# Mutating a nanobody against a four-helix bundle copper-binding protein

The target was a four-helix bundle copper-binding protein from Chitinophagaceae.

Target sequence: MTALAPSAQACLEAWINCENLLAEISLRQPGYAHSLEKTLDDCALMCMETWQAIKSNDPNTRNMMLLCIGLCEECADACNRYNDPFFSQCARACRKCANRMADVSLQSVLLQ

Starting nanobody, numbered sequentially like the target: QVQLVESGGGVVQAGGSLRLSCAASGSTFGIFIMAWYRQAPGNVRRLVAAILLSSGYTNYEDSVRGRFTISRDNAENTVSLQMNSLKPEDTAIYYCNVGGAGFEDRRISSSWGQGTQVTVSS

Modelled complex:
């Protein structure tokens, strides 16, 4: 019901979009976009773990949100190298996630 | 390590403008965010504005929204803070901050500039 609710939702959507793009890539020609698969796996995992941390109010949530920003931006950049609607959809979900994490995680200094 | 050089601070009358600049150099690989924080005497550092370097997405503290504008030049690894309609309560030391991420070890790193004084007189 707070600013964290939009961040949790965006994180969930980014997680799902990364998994969906991975599944789509596996259905295409062998080797199609193979170089992106590790980035998508890493991003999906980070988003899933960050979503869980938000939902459980984990003390490490802020640090995970910050990592999530960086990885989601990297993933969006990688997806945008392809001229394909599935990839663009994933990129948009990752950008939205990064933006929602930034909205809630930057009020304090990044590290002490 | 990332080195930060801040400039543009000074003394200005209320209602005036200043433009702060921060240039990042050195090991800039992995940096994803640049921000300005400020610290008034007796207070903690607080966010003023931040920008995500890949997308250009910006975030502002409520009291400066509409008056301050953060912008980036990725070719020079530089961010600027245009400060308009300055008020005495904007008086503070302004610090540039850079955030980097290591995903393998799950580590966030940050680097700070030396700070630049902004003083707004009535």
């Amino acid at each position: 019901m707070t600013a964290l609710a939009p961040s949790a939702q965006a994180c969930l959507e980014a997680w799902i979009n990364c998994e969906n793009l991975l599944a789509e890539i596996s259905l295409r020609q062998p080797g199609y976009a193979h170089s992106l698969e590790k980035t998508l796996d890493d991003c999906a995992l980070m988003c899933m773990e960050t979503w869980q941390a938000i939902k459980s109010n984990d003390p490490n949530t802020r640090n995970m949100m910050l990592l999530c920003i960086g990885l989601c931006e990297e993933c969006a950049d990688a997806c945008n190298r392809y001229n394909d609607p599935f990839f663009s959809q994933c990129a948009r979900a990752c950008r939205k996630c990064a933006n929602r994490m930034a909205d809630v995680s930057l009020q304090s200094v990044l590290l002490q | 390590q990332v080195q930060l050089v801040e400039s543009g601070g000074g003394v200005v009358q209320a209602g005036g403008s200043l433009r702060l600049s921060c240039a990042a150099s050195g090991s800039t690989f992995g940096i994803f965010i640049m921000a300005w924080y400020r610290q008034a005497p007796g207070n903690v550092r607080r966010l003023v504005a931040a920008i995500l370097l890949s997308s250009g997405y910006t975030n502002y503290e409520d009291s400066v929204r509409g008056r301050f504008t953060i912008s980036r030049d990725n070719a020079e690894n530089t961010v600027s803070l245009q400060m308009n309609s300055l008020k005495p309560e904007d008086t503070a030391i302004y610090y540039c901050n850079v955030g980097g991420a290591g995903f393998e070890d799950r580590r966030i790193s940050s680097s700070w500039g030396q700070g630049t004084q902004v003083t707004v007189s009535s």

All structures and binding effects described here were predicted by computation, and none is an experimental measurement.

## Design 1: I33M, A50S and R106K

In the starting nanobody, I33 rested against target L106, which A50 only grazed, while R106 lay against target M46 and formed a salt bridge with E49. With all three mutated, predicted binding was much weaker. No reliable complex emerged to show which mutation mattered, and the starting sequence remained the working design.

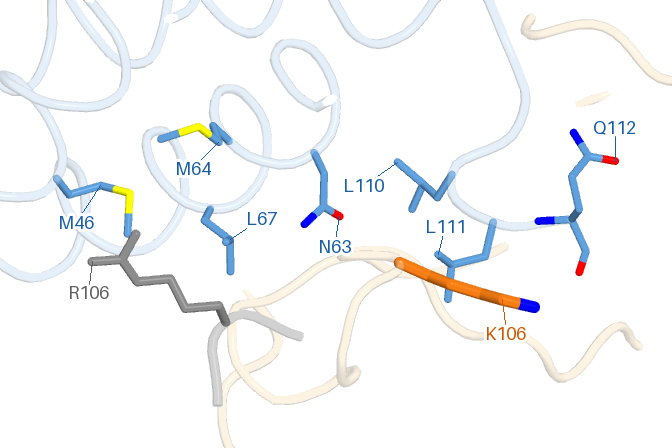
R106K overlaid on the starting pose near target M46, N63 and L67, with the old side chain gray, the new one orange and target residues blue. Each close-up shows one of several predicted models, with close polar atoms joined by dashes; only those that persist from model to model count as bonds in the text.

## Design 2: S54D, N59H and A101T

In CDR2, S54 touched target E73 and hydrogen-bonded to D77 and R95, while N59 hydrogen-bonded to target D103. A101 in CDR3 brushed target L67. The combination was predicted to weaken binding greatly, leaving the placement uncertain. An aspartate beside two target carboxylates may have been repelled, though S54D was not tested alone.

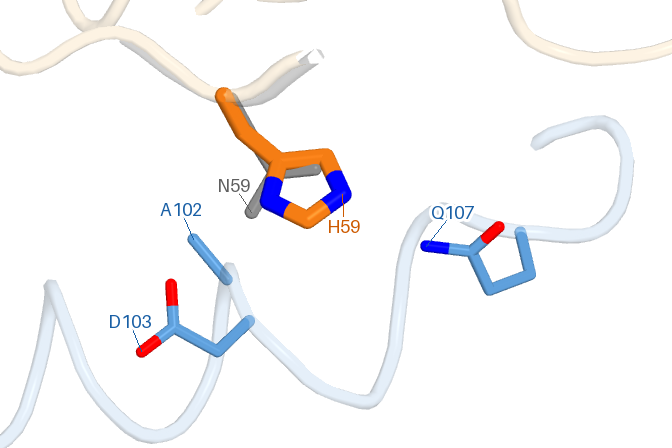
N59H overlaid on the starting pose beside target A102, D103 and Q107.

## Design 3: L52V, S54F and Y57H

Alongside S54, nanobody L52 nestled among target I69, E73, A98 and A102. Y57 lay against target N99 and D103 and hydrogen-bonded to R100 and D103. Predicted binding was far weaker, with no trustworthy pose. Reshaping three CDR2 contacts at once probably spoiled the loop's fit.

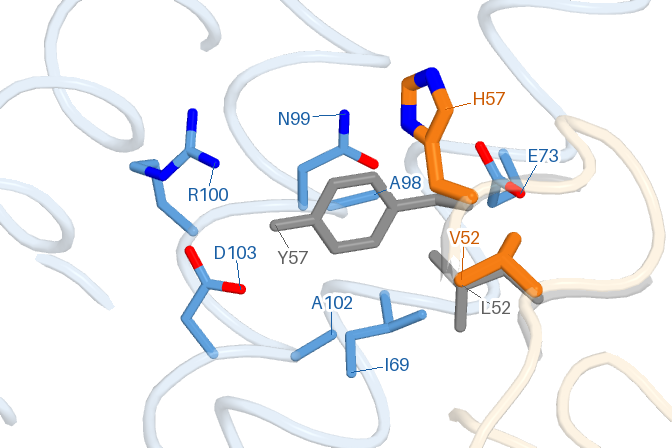
L52V and Y57H overlaid on the starting pose near target I69, E73, N99 and D103.

## Design 4: I33L, S54G and F103R

Besides I33 and S54, this design altered F103 in CDR3, whose ring covered target L67, G70 and L71. Predicted binding again became much weaker, and the nanobody could not be placed reliably. Losing a hydroxyl and putting charge on a nonpolar patch could both have contributed.

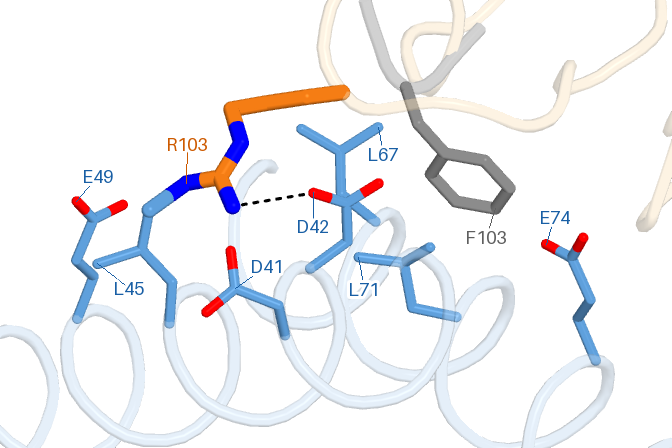
F103R with target E49, L67, L71 and E74.

## Design 5: Y57V, F103Q and R106Y

These mutations replaced the rings that met target N99 and D103 (Y57) and the L67 patch (F103), plus the arginine paired with target E49. They were predicted to weaken binding severely. No dependable structure resulted, perhaps because several separate contacts were given up together.

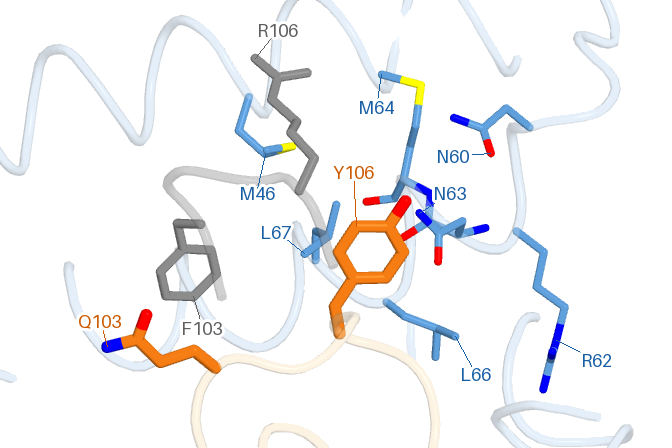
R106Y and F103Q overlaid on the starting pose near target M46, N63, L66 and L67.

## Design 6: I108L

I108 in CDR3 sat against target L66, L67 and L111. Predicted binding was much weaker with its isomer leucine, and no credible pose was found. The contacts did not explain why so conservative a mutation cost so much.

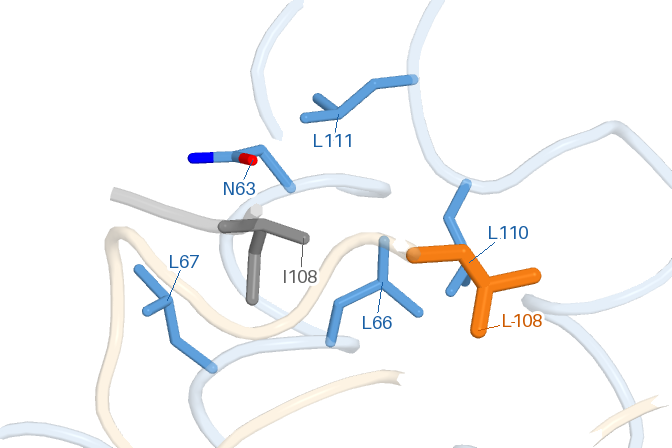
I108L overlaid on the starting pose beside target L66, L67 and L111.

## Design 7: E104R

E104 in CDR3 had no consistent partner on the target. Reversing its charge was predicted to weaken binding sharply. The nanobody adopted a different pose, in which the arginine also lacked a partner, so direct contacts could not account for the result.

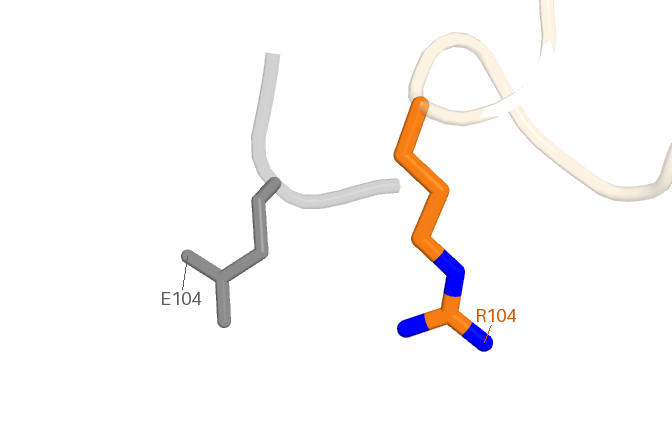
E104R, with no target residue near enough to be drawn.

## Design 8: G30K, A101I and S110E

G30 in CDR1 made no lasting contact, while A101 and S110 in CDR3 only skimmed target L67 and L111, respectively. Predicted binding was stronger, and this became the working design.

K30 formed a salt bridge with target E74, E110 formed one with target R62, and I101 settled against target L67 and G70. Nanobody F103 gave up those last two contacts, and Y57 stopped leaning on target D103. Complementary charges and a larger hydrophobic side chain at underused positions probably outweighed the losses, although no single mutation could be credited.

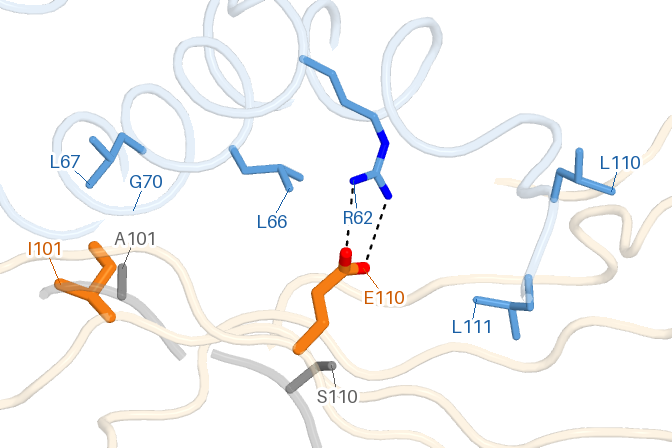
S110E and A101I with target R62, L66, L67 and G70.

## Design 9: F32I

In the working design, F32 in CDR1 spanned target L66, I69 and G70. Isoleucine was predicted to weaken binding. It reached only G70, suggesting that the broad ring was needed to cover this nonpolar stretch. Gains elsewhere, including a salt bridge from R106 to target D42, did not compensate.

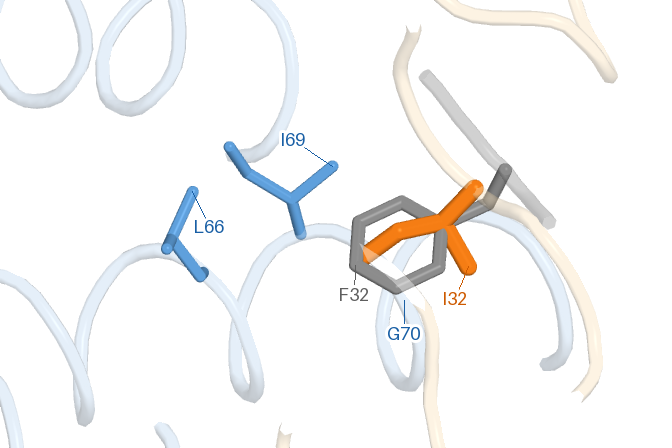
F32I against target L66, I69 and G70.

## Design 10: L52Y, S54R and Y57H

L52 still sat between target I69 and A102, S54 hydrogen-bonded to target D77, and Y57 to target R100 and D103. Mutating them together made predicted binding far weaker, with no reliable placement. Two larger side chains may have crowded the site while histidine fell short of tyrosine's reach.

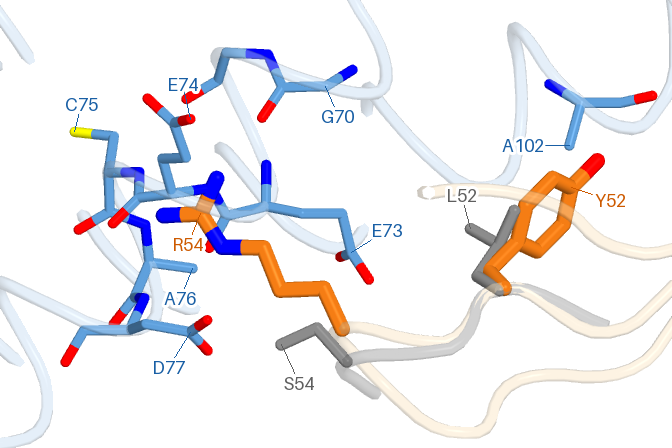
L52Y and S54R overlaid on the working design's pose near target E73, E74, D77 and A102.

## Design 11: L52Y

Here only the leucine enclosed by target I69, E73, A98 and A102 was replaced. Predicted binding was much weaker, and the pose remained uncertain. This mutation alone could thus have accounted for the previous result, probably because tyrosine fitted poorly into a hollow that suited leucine.

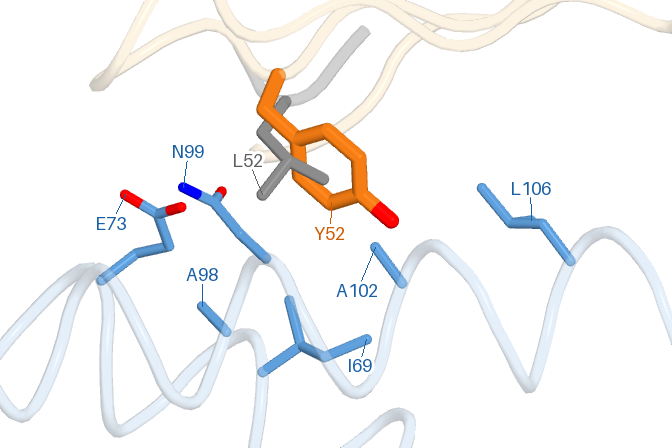
L52Y among target I69, E73, A98 and A102.

## Design 12: R107S

R107 in CDR3 did not consistently touch the target. Serine was predicted to strengthen binding, and R107S joined G30K, A101I and S110E in the working design. S107 merely brushed target L67, but nanobody F103 gained contacts with target G70, L71 and E74. The benefit was probably indirect, with the smaller residue letting the loop seat its phenylalanine better.

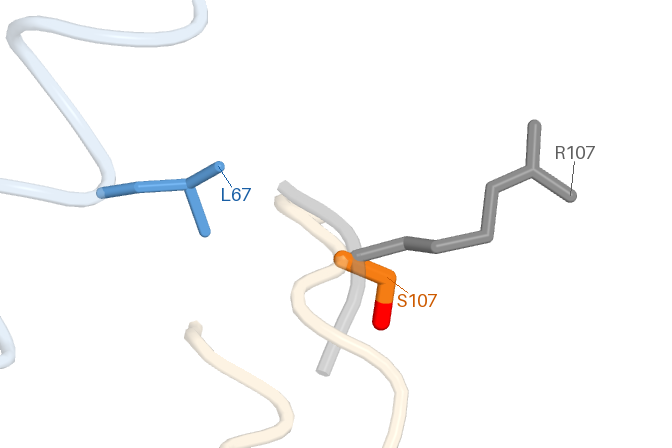
R107S beside target L67.

## Design 13: Y57Q

Nanobody Y57 lay along target N99 and D103, hydrogen-bonding to R100 and D103. With glutamine, predicted binding was far weaker and no convincing complex formed. Hydrogen-bonding capacity alone apparently could not replace a rigid ring with a polar tip.

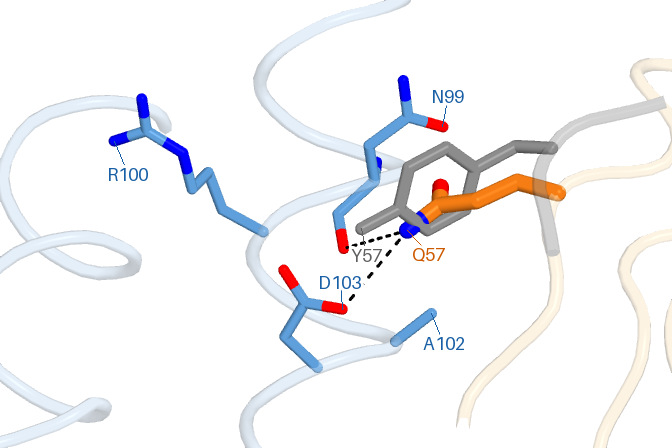
Y57Q near target N99, R100 and D103.

## Design 14: Y57S, F103H and E110V

Along with Y57 and its bonds to target R100 and D103, this design changed F103, which covered target G70, L71 and E74, and E110, the partner of target R62. The set was predicted to weaken binding greatly. The pose shifted: S57 hydrogen-bonded to target N99, H103 had no stable partner, and V110 only grazed target L66. Nanobody I33 and L52 also lost target I69. New contacts, including R106 with target D42, seemingly could not offset such widespread losses.

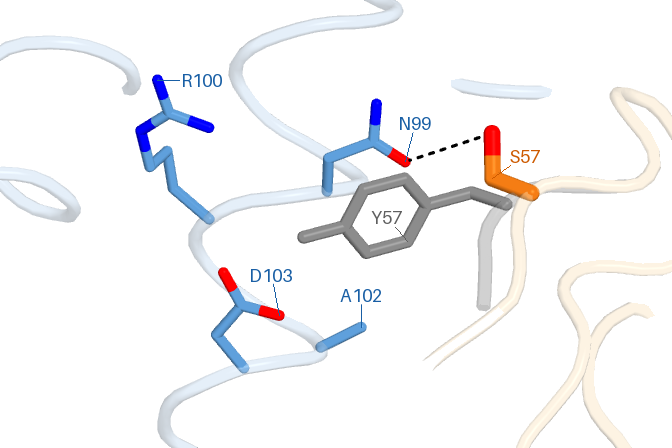
Y57S near target N99, R100 and D103.

## Design 15: S54G

Nanobody S54 touched target E73 and hydrogen-bonded to D77. Predicted binding was weaker without its side chain. Glycine made a backbone hydrogen bond to E73 but none to D77, suggesting that the hydroxyl helped anchor CDR2. Farther away, K30 lost its salt bridge to target E74, F103 left target G70, and R106 switched from target E49 to D42.

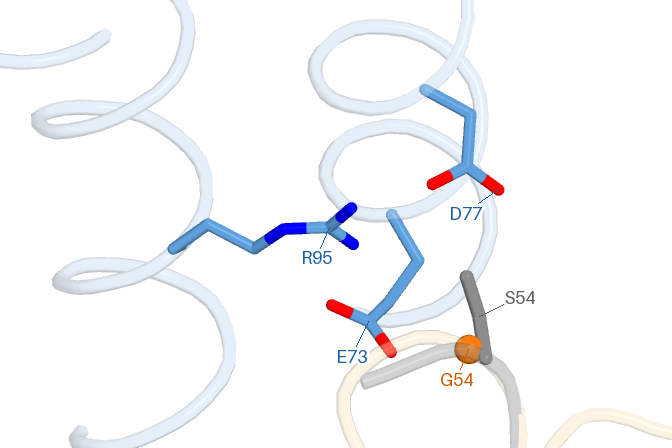
S54G with target E73, D77 and R95.

## Design 16: L52H, S54Y and I108H

Rings replaced L52 in its hollow by target A98 and A102, S54 beside target D77, and I108 against target L66 and L67. Predicted binding became much weaker, without a dependable pose. Crowding in CDR2 and polar groups on hydrophobic surfaces were both plausible causes.

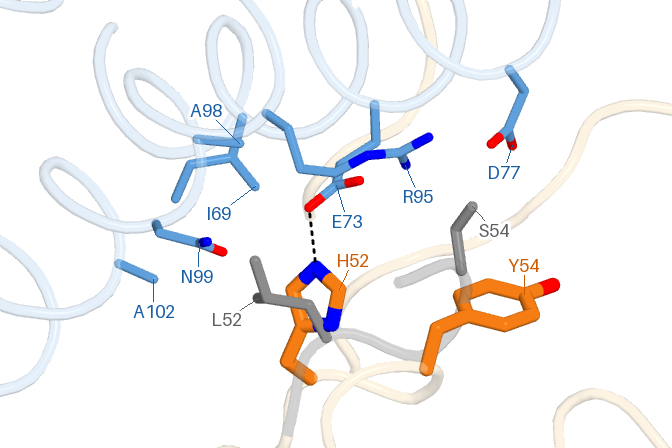
L52H and S54Y with target I69, E73, D77, A98 and A102.

## Design 17: I33F

I33 in CDR1 now touched both target I69 and L106. Phenylalanine left predicted binding about the same and was not carried forward. It kept L106 and traded I69 for L66, while nanobody F103 lost target G70. Exchanging one hydrophobic contact for another probably brought little net change.

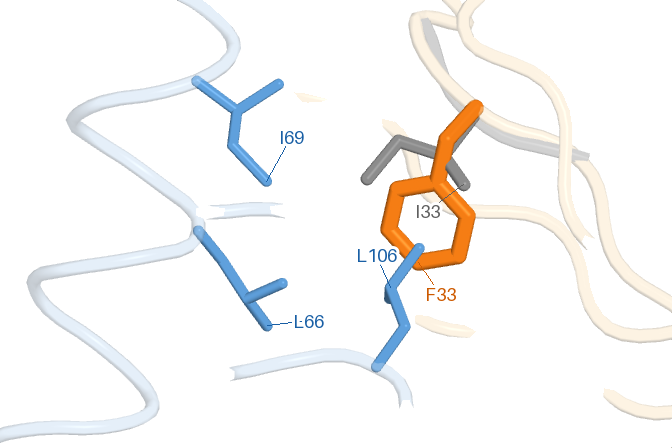
I33F among target L66, I69 and L106.

## Design 18: I108W

Nanobody I108 rested on target L66 and L67. With tryptophan, predicted binding was essentially unchanged, so isoleucine stayed. W108 kept both contacts, while nanobody F32 moved from target L66 and I69 to E73 and E74, and framework R45 gained a backbone hydrogen bond to target V109. The site evidently had room for bulk, which left the leucine result unexplained.

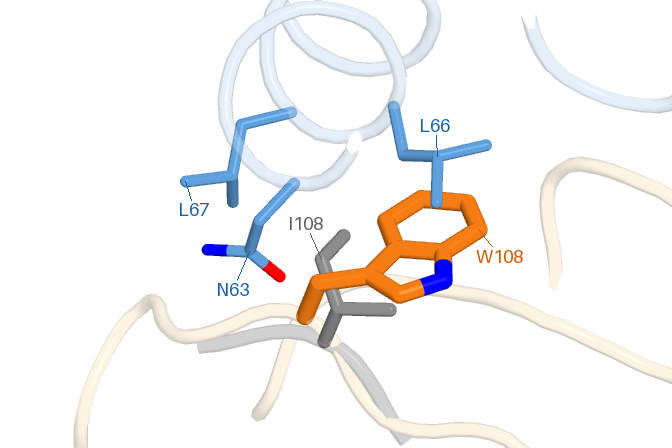
W108 in place of I108, beside target N63, L66 and L67.

## Design 19: Y57N

Asparagine replaced the tyrosine that hydrogen-bonded to target R100 and D103. This was predicted to weaken binding greatly. N57 bonded to target N99 instead, while nanobody L52 lost target A102 and I33 lost target I69. As with glutamine, an amide seemed unable to supply the ring's combination of surface and reach.

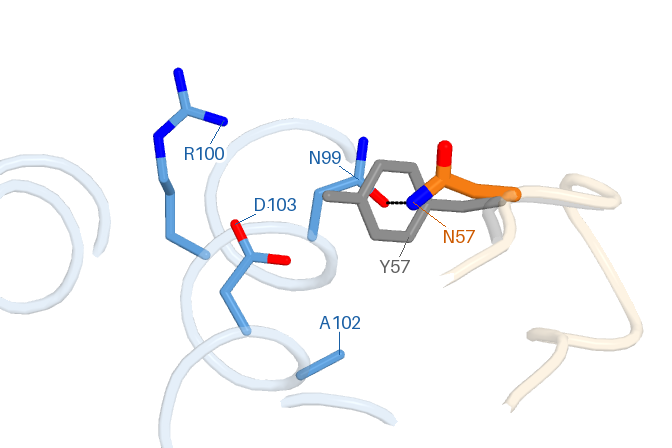
Y57N near target N99, R100 and D103.

## The final design

Design 12, carrying G30K, A101I, R107S and S110E, was the best overall. Its predicted binding was much stronger than that of the starting nanobody, and its interface was modelled with confidence.

Final sequence: QVQLVESGGGVVQAGGSLRLSCAASGSTFKIFIMAWYRQAPGNVRRLVAAILLSSGYTNYEDSVRGRFTISRDNAENTVSLQMNSLKPEDTAIYYCNVGGIGFEDRSISESWGQGTQVTVSS

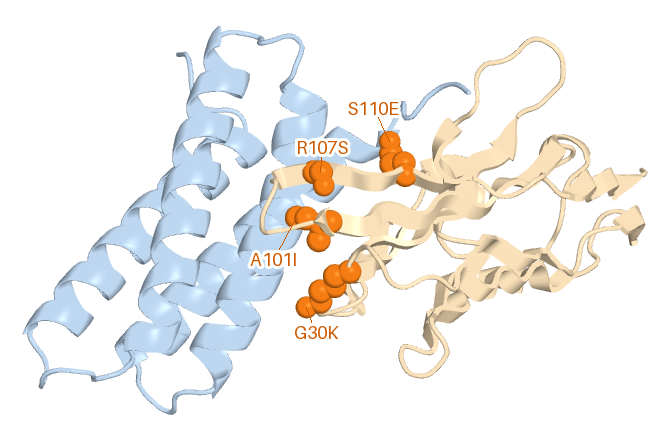
The whole final complex, with the target pale blue, the nanobody pale orange and the mutated side chains as orange spheres.

## What this target wants from a binder

The predictions favored keeping CDR2 intact: leucine at 52 between target I69, A98 and A102, a small hydroxyl at 54 for target D77, and tyrosine at 57 for target N99, R100 and D103. Nanobody S55 and N59 added hydrogen bonds to target E73 and D103, respectively.

They also favored hydrophobic cover over the target stretch from L66 to L71, supplied by nanobody F32, I33, I101, F103 and I108, with a small serine at 107 apparently helping CDR3 settle. Positions 33 and 108 tolerated phenylalanine and tryptophan, respectively, without gain. Framework Y37, L47 and W112, never mutated, met the target around L106 and V109.

Around this core, the favored design matched charges, pairing nanobody K30, R106 and E110 with target E74, E49 and R62, though none of these pairs was tested alone. The predictions argued against amides at 57, tyrosine at 52, glycine at 54, isoleucine at 32, leucine at 108 and arginine at 104. Every design that changed several established contacts at once was predicted to bind much more weakly, whereas the gains came from positions that had made little or no contact.